The target is the bacterial ribonuclease VapC.

Target sequence: MIVLDTNVVSEAMKPEPDAAVRTWLNEQMSVTLYLSSVTLSELLFGIAVLPTSKRKDMLARTLDGLLDLFNERVLPFNTDAARHYAELAVKARNSGRGFPTPDGYIAAIAASRGYIVASRDTSAYESSGVQVINPWQYSKQT

Starting binder sequence: MKLKDMTVQELADLLKKRIKENGDYSDDFSYRILFLFLAIATSKNGKAFKKNKDAYEKLKKILIDFIEDYDEDIKKKKKKKK

The two are predicted to dock like this:
């Protein structure tokens, strides 16, 4: 099971996503892909800052449709995630690297479920010991 | 062919074409490609759309609205230049 970081979601939403990312996404089953509530909040914020317009309303309806498809696969930052956050933050500090928000919260959510993170920026996840893959570096081996 | 008769994949491809013809791939939060992400994530397995008919029809309507909005903007640009 794979939690998509915001940068993967943003890339997938482009008319012409990076070829490696597109190929990687096409090889995943949609039911194995998860969003975090942290990524959802960033998408909602990105829409909220837009001026009132027909296009803003269309974006809001689009996000609602996307959430309907994900349904229960939008993961909350709950008590279990909070416990994992503290452990991961200590590991990152001990490695001498940052544990920046929002990556730290996404890492904690994924760790609480034993899920992998897909992200372009792997440094926060690696420094905390969370499994991470970079779809931009994906090459089809078969 | 009417837009309402097109599949989600056909509508997504048409919207991508409209964005490309306008010469602007990502000036607004990249929301136009959100449909492309949905099509890619679920296209190999149409079962997600078959199980959620309401979400499928909602996505179709949203894609049609975006395509029509692009067509309207193109018409407005041509009128202002004259």
């Amino acid at each position: 099971m794979i939690v998509l970081d915001t940068n993967v979601v943003s890339e997938a939403m482009k008319p012409e996503p990076d070829a490696a990312v597109r190929t990687w996404l096409n090889e995943q089953m949609s039911v194995t892909l998860y969003l975090s509530s942290v990524t959802l909040s960033e998408l909602l914020f990105g829409i909220a800052v837009l001026p009132t317009s027909k296009r803003k309303d269309m974006l809001a309806r689009t996000l609602d449709g996307l959430l309907d498809l994900f349904n229960e696969r939008v993961l909350p930052f709950n008590t279990d995630a909070a416990r994992h956050y503290a452990e991961l933050a200590v590991k990152a500090r001990n490695s001498g690297r940052g544990f920046p928000t929002p990556d730290g919260y996404i890492a904690a959510i994924a760790a609480s479920r034993g899920y992998i993170v897909a992200s372009r920026d792997t440094s926060a996840y690696e420094s905390s010991g969370v499994q991470v893959i970079n779809p931009w570096q994906y090459s089809k081996q078969t | 062919m009417k837009l309402k008769d097109m599949t989600v994949q056909e509508l997504a491809d048409l919207l991508k074409k409209r964005i490309k013809e306008n010469g602007d791939y990502s000036d607004d939060f990249s929301y136009r490609i959100l449909f492309l992400f949905l099509a890619i994530a679920t296209s190999k397995n149409g079962k997600a759309f078959k199980k959620n008919k309401d979400a499928y029809e909602k996505l179709k309507k949203i894609l049609i609205d975006f395509i029509e909005d692009y067509d309207e903007d193109i018409k407005k640009k041509k009128k202002k230049k004259k």

Nothing here is measured in a lab: every structure and every effect is a computed prediction.

## Design 1: positions 25, 33 and 44

Problem: With the starting binder as the template, meaning the best design so far, what do the swaps Y25->F, I33->Q and K44->L do?

Solution: Predicted binding is reduced. In the template, loop residue Y25 rests on target P15, helix residue I33 grazes target M13, and K44 lies near target N26 and E27. The variant has no reliable placement on the target, so no single swap can be blamed. The template stays.

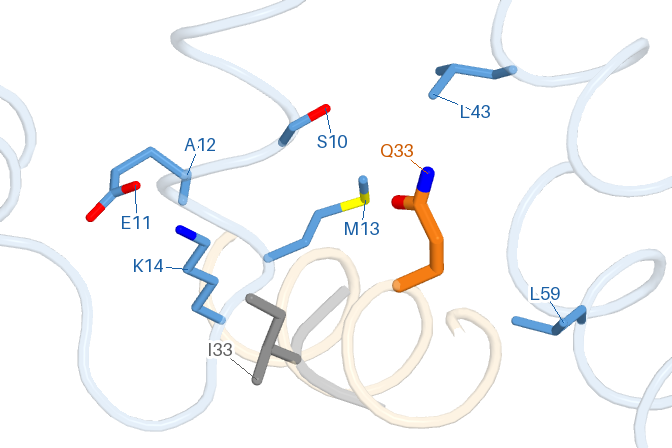
I33->Q overlaid on the template's pose near target M13, L43 and L59, with the old side chain gray, the new one orange and target residues blue. Only one of the repeated predictions is pictured each time, with dashes for its possible hydrogen bonds; a bond that most other predictions lack is treated as absent in the text.

## Design 2: positions 34 and 66

Problem: What happens when L34->F in the binder's second helix is paired with F66->L in its fourth?

Solution: The modelled interaction gets weaker. L34 originally sits against target T62, and F66 against target M58. After the swaps, the binding arrangement is uncertain. A ring may crowd the first site, or the smaller leucine may cover the methionine less well. Neither swap is kept.

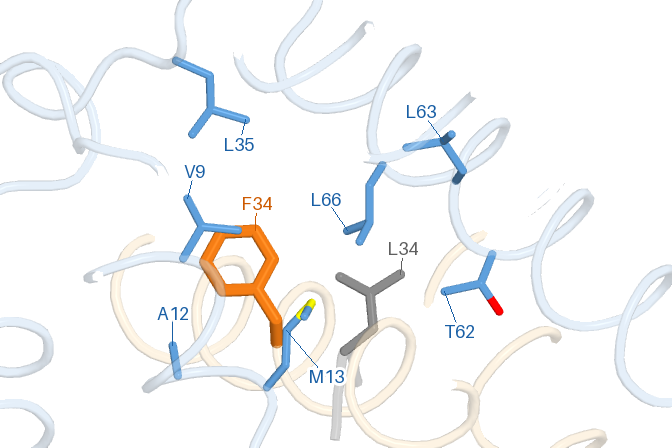
L34->F with target M13, T62, L63 and L66.

## Design 3: positions 41 and 69

Problem: How does the template respond to A41->G and D69->N?

Solution: Predicted binding falls, and both swaps are dropped. Binder A41 has no consistent partner, while D69 forms a salt bridge with target R55 and touches target M58. The variant cannot be placed with confidence. Asparagine lacks the charge for that bridge and glycine tends to loosen helices, so either could contribute.

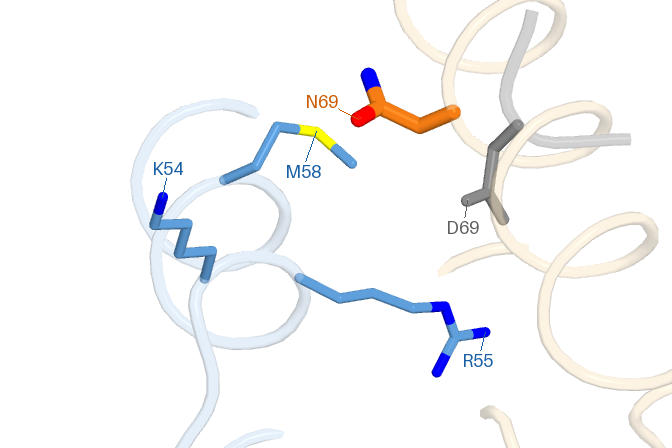
D69->N beside target K54, R55 and M58.

## Design 4: positions 34 and 36

Problem: What follows from L34->W and L36->V, both in the second helix?

Solution: The result is a weaker modelled interaction, so the template stays. Beforehand, L34 meets target T62 and L36 only brushes target A12; afterwards, no dependable pose emerges. Tryptophan may be too bulky here, and valine is less suited to a helix than leucine, but their effects cannot be separated.

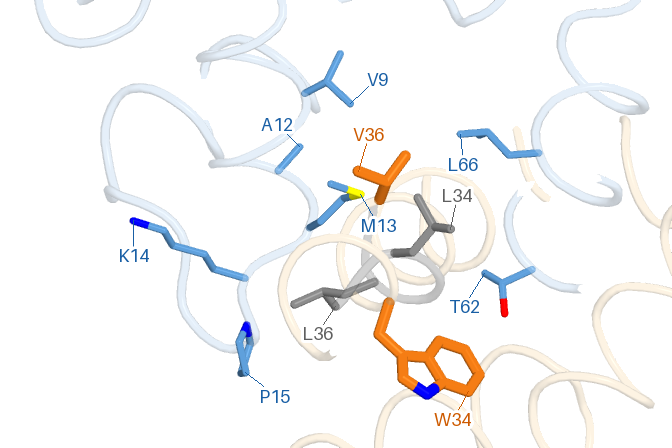
L34->W and L36->V overlaid on the template's pose near target A12, M13, T62 and L66.

## Design 5: positions 40 and 66

Problem: What is the effect of combining I40->Q with F66->L?

Solution: Predicted binding is reduced, and the pair is discarded. In the template, I40 lightly touches target L25 and F66 covers target M58. The variant's contacts are too uncertain to read. F66->L also appears in design 2, which casts suspicion on it, but a polar glutamine near a target leucine could be costly too.

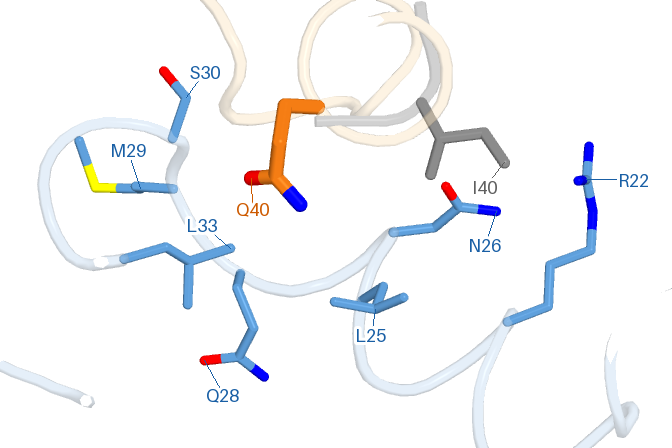
I40->Q near target L25, N26, S30 and L33.

## Design 6: position 34

Problem: What does L34->I do on its own?

Solution: Predicted binding is essentially unchanged. Isoleucine gives up leucine's steady contact with target T62, while binder F66 gains one with target L59. This suggests that a hydrophobic side chain of the same size is tolerated even without that T62 contact. The template keeps L34.

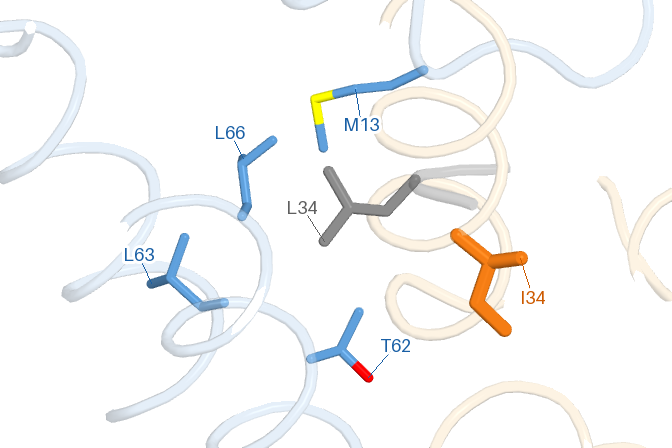
L34->I with target M13, T62, L63 and L66.

## Design 7: positions 44, 52 and 62

Problem: How do the loop swaps K44->Y and N52->D fare alongside I62->V in the fourth helix?

Solution: The modelled interaction weakens, and none is kept. Originally, K44 skims target N26 and E27, N52 skims target D68, and I62 leans on target T62. The variant finds no convincing pose. The new aspartate might repel target D68, and losing lysine's charge or shortening I62 might also matter.

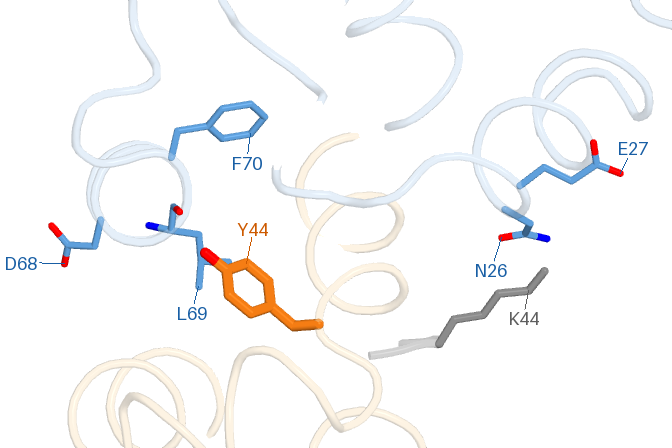
K44->Y overlaid on the template's pose, with target N26, E27, D68, L69 and F70.

## Design 8: positions 16 and 28

Problem: What comes of K16->I together with D28->E?

Solution: Predicted binding drops, leaving the template as it is. K16, in the first helix, hydrogen-bonds to the backbone of target P15, and loop residue D28 pairs with target R55. The new complex is poorly defined. Isoleucine's side chain cannot donate that hydrogen bond, while glutamate keeps its charge but may hold it too far out.

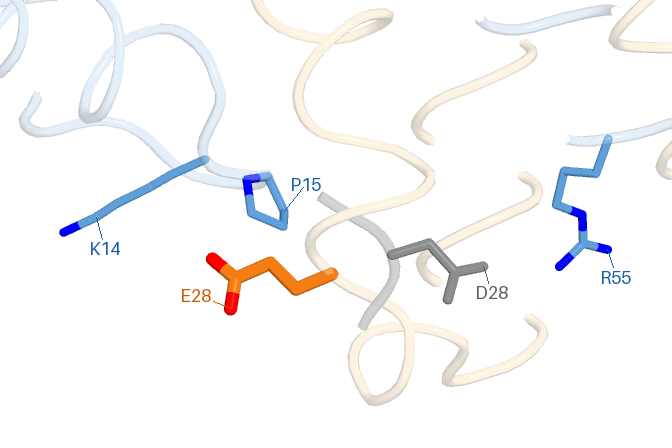
D28->E with target K14, P15 and R55.

## Design 9: position 37

Problem: What happens when F37->Y adds a hydroxyl to a ring in the second helix?

Solution: The modelled interaction gets stronger. Phenylalanine contacts target L66, whereas tyrosine lies across target T62, G65, L66 and L69. As the only swap, it earns the credit. No hydrogen bond is seen for the hydroxyl, so broader packing along the target helix is the likely reason, perhaps helped by the room that glycine leaves. This design becomes the template.

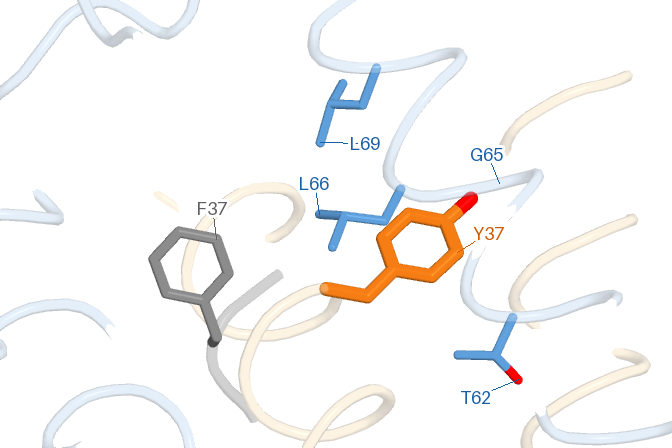
F37->Y, with the old binder overlaid on the new pose, against target T62, G65, L66 and L69.

## Design 10: positions 37 and 43

Problem: How does the new template take Y37->T and the loop swap S43->K?

Solution: Predicted binding is reduced. Of tyrosine's partners, threonine retains only target T62. K43, replacing a serine that hardly engages, hydrogen-bonds to the backbone of target L25 and Q28 and rests on target S30 and L33.

Elsewhere, binder Y31 gains a hydrogen bond to target R55 as binder D28 loses its bridge to it, and binder I40 shifts from target L69 to L66. Binder N45 gains a bond to the target E27 backbone, while binder K44 loses its backbone bond to target N26. The new bonds plausibly fail to offset the missing ring, though neither swap is isolated. Both are dropped.

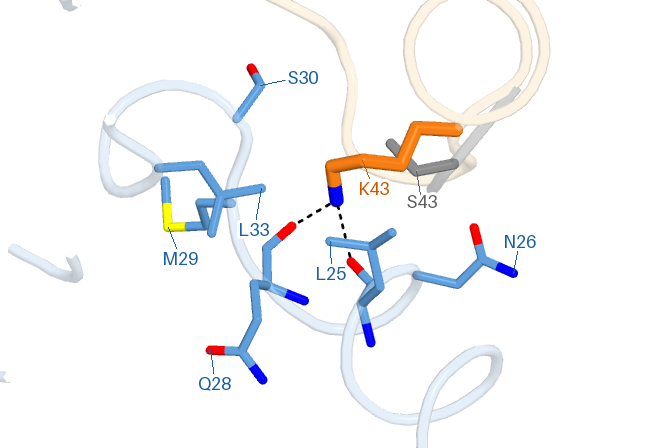
S43->K among target L25, Q28, S30 and L33.

## Design 11: positions 32 and 66

Problem: What do two methionine swaps, R32->M and F66->M, do?

Solution: The modelled interaction becomes much weaker, and the template stays. R32, in the second helix, normally lies against target M13, and F66 against target M58. No trustworthy pose remains. Methionine offers neither arginine's charge nor phenylalanine's flat face, and either loss could matter.

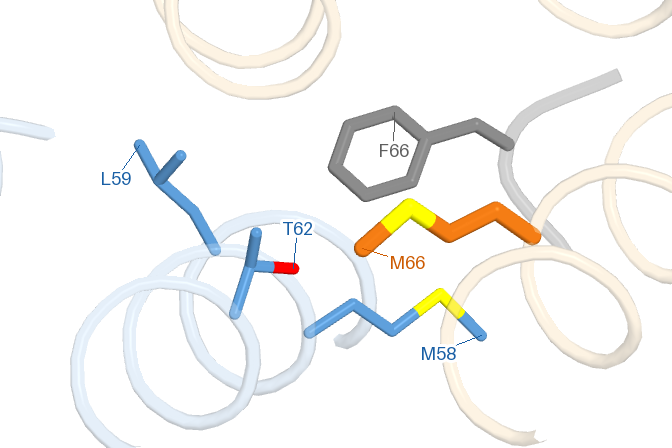
F66->M near target M58, L59 and T62.

## Design 12: positions 33, 40 and 58

Problem: What results from I33->V, I40->F and K58->R together?

Solution: Predicted binding is improved. In the current template, I33 contacts target I47, L59, T62 and L63; valine keeps L59 and T62. I40 contacts target L69 and F70, whereas phenylalanine reaches target L4, L25, L33 and F70. K58 has no steady partner at this stage, but arginine forms a salt bridge with target D68. Binder I62 also picks up target R61.

Fuller coverage of a hydrophobic patch and the added charge pair are both plausible causes, but the credit cannot be divided. All three swaps enter the template.

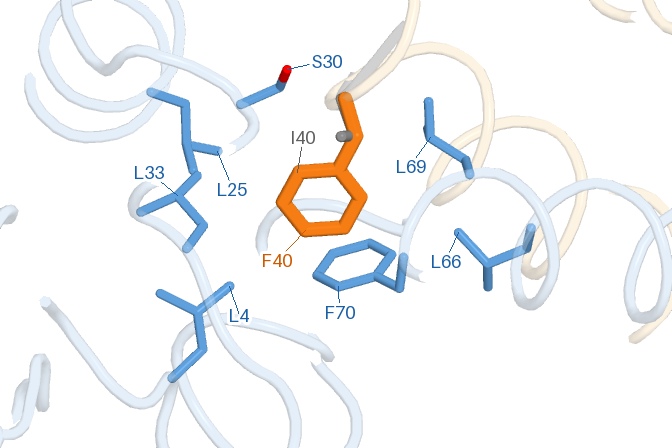
I40->F among target L4, L25, L33, L69 and F70.

## Design 13: positions 31 and 58

Problem: How does the design fare with Y31->F and R58->Y?

Solution: Predicted binding falls sharply, so neither is kept. Binder position 31 only grazes target R55 with either ring. Y58 gives up the bridge to target D68 and merely brushes target R61, and binder K20 loses its bridge to target E16. The lost charge pairs are a likely cause, although removing the Y31 hydroxyl may contribute.

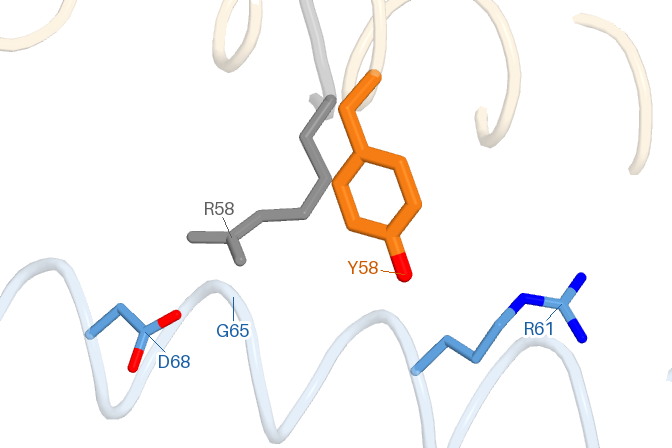
R58->Y beside target R61, G65 and D68.

## Design 14: position 32

Problem: What does R32->L do by itself?

Solution: A much weaker modelled interaction follows, and R32 stays. Leucine rests on target M13 as arginine does, so the local contact does not explain the drop. The bridge between binder K20 and target E16 disappears, hinting that arginine's charge or length supports this region indirectly.

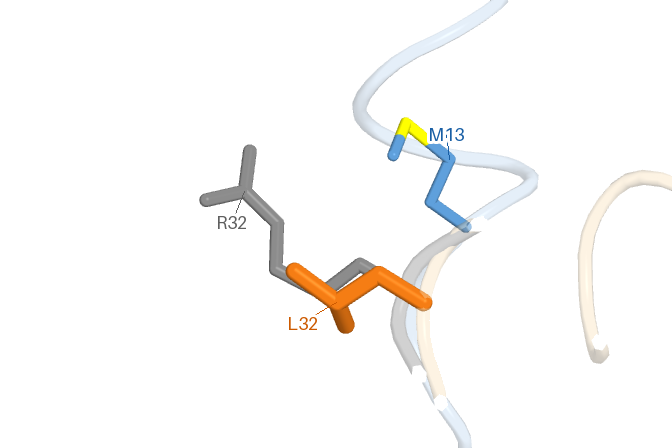
R32->L against target M13.

## Design 15: position 34

Problem: What is the effect of introducing a charge with L34->E?

Solution: Predicted binding is greatly reduced. Leucine sits on target T62, while the glutamate variant has no reliable placement. Since isoleucine is tolerated in design 6 without that contact, the likelier problem is a charge in largely nonpolar surroundings. The template keeps L34.

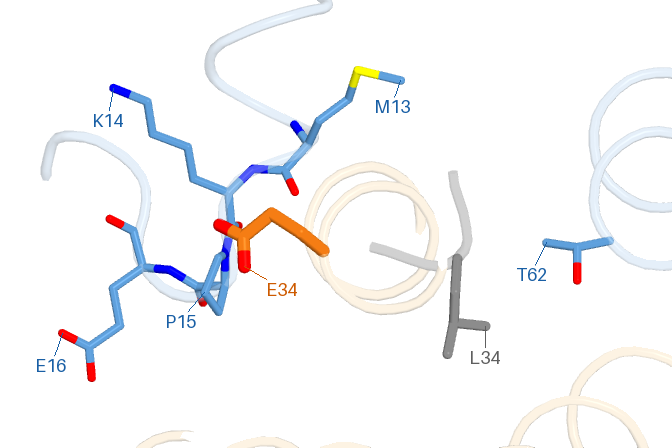
L34->E overlaid on the template's pose, with target M13, P15, E16 and T62.

## Design 16: positions 35 and 40

Problem: What happens when F35->L and F40->L replace two rings in the second helix?

Solution: The modelled interaction holds about steady. Binder L35 keeps phenylalanine's contacts with target M13, K14 and P15. L40 retains target F70 but trades target L4, L25 and L33 for the target's own L35. Binder I19 gains target P15, and binder I62 loses target R61. Leucine seems adequate at both sites, at least in combination, but the template keeps its phenylalanines.

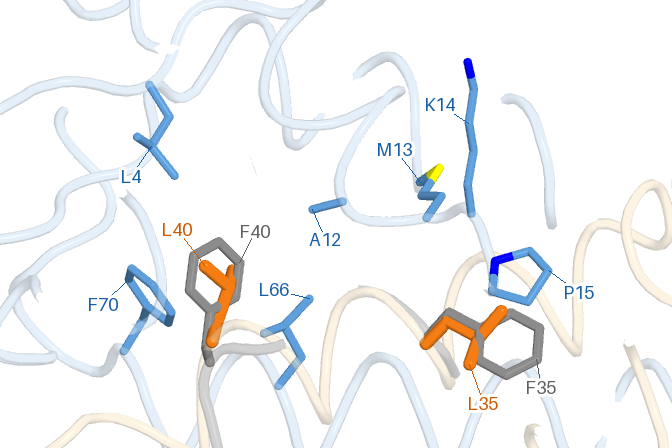
F35->L and F40->L with target L4, M13, K14, P15 and F70.

## Design 17: position 32

Problem: How does an aromatic side chain perform in R32->F?

Solution: The modelled interaction gets far weaker. Arginine's contact with target M13 gives way to a complex too uncertain to interpret. Together with the leucine and methionine designs, this suggests that hydrophobic bulk cannot replace arginine's long chain and charged tip. R32 remains.

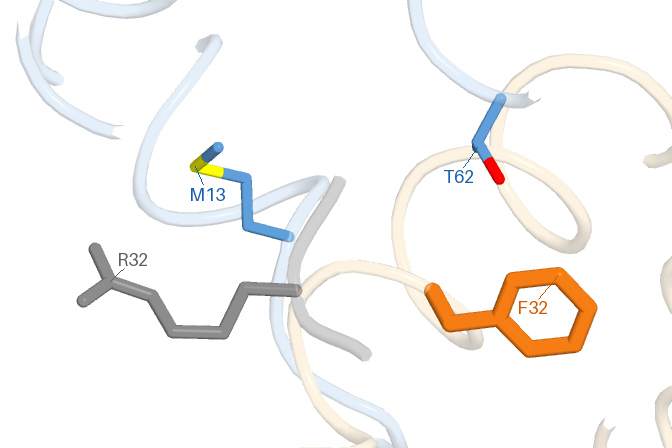
R32->F overlaid on the template's pose, with target M13 and T62.

## Design 18: positions 16 and 43

Problem: What do K16->R and S43->G do together?

Solution: Predicted binding improves, and both swaps are carried forward. In this template K16 simply rests on target P15, whereas arginine hydrogen-bonds to its backbone. S43 skims target L25 and N26, and glycine skims only N26. Binder I19 gains packing against target P15, and binder N45 bonds to the backbone of target S30. Arginine's reach, glycine's freedom in a loop, or both may be responsible.

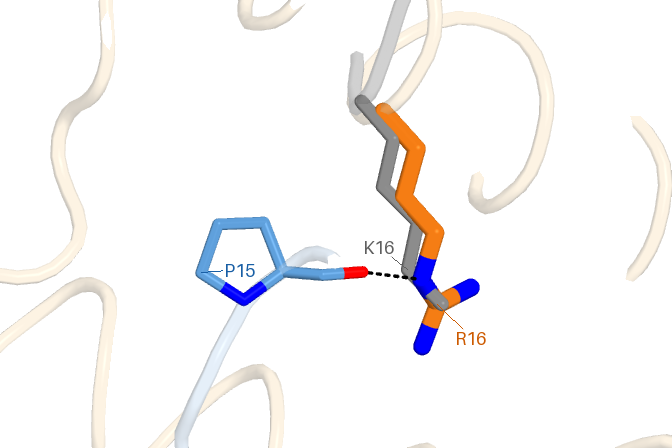
K16->R beside target P15.

## What the predictions favor

Design 18 is the best overall, with a confidently modelled interface and much stronger predicted binding than the start. It carries K16->R, I33->V, F37->Y, I40->F, S43->G and K58->R.

Final binder sequence: MKLKDMTVQELADLLRKRIKENGDYSDDFSYRVLFLYLAFATGKNGKAFKKNKDAYERLKKILIDFIEDYDEDIKKKKKKKK

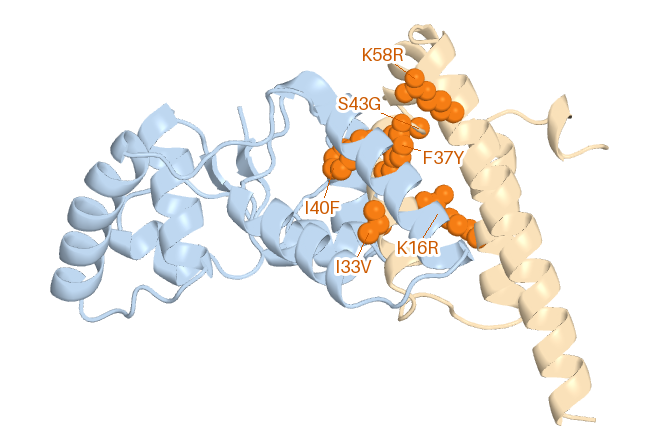
The final complex, with the target pale blue, the binder pale orange and side chains that differ from the start as orange spheres.

The predictions favor a largely hydrophobic second helix at the centre of the interface. Tyrosine at binder position 37, spanning target T62, G65, L66 and L69, is the only gain traced to a single swap. Positions 35 and 40 accept phenylalanine or leucine, facing target M13 to P15 and the patch around target F70, respectively. Position 34 suits leucine or isoleucine. Binder F29, V33 and L36 extend this surface, and position 32, over target M13, prefers arginine to every replacement tried.

Around this core, the predictions favor complementary polar groups. Binder D28, D69 and D73 pair with target R55, binder D65 with target R61, and binder R58 with target D68. Binder R16, K44 and N45 hydrogen-bond to the target backbone, the latter two just after the flexible G43. Binder F66 adds an aromatic face over target M58.

The clearest things to avoid are a negative charge at binder position 34 and a hydrophobic replacement for R32. Large rings at 34, threonine at 37, loss of the ring at 66 and loss of charge at 58 or 69 also accompany weaker predicted binding, though each is seen only alongside other swaps.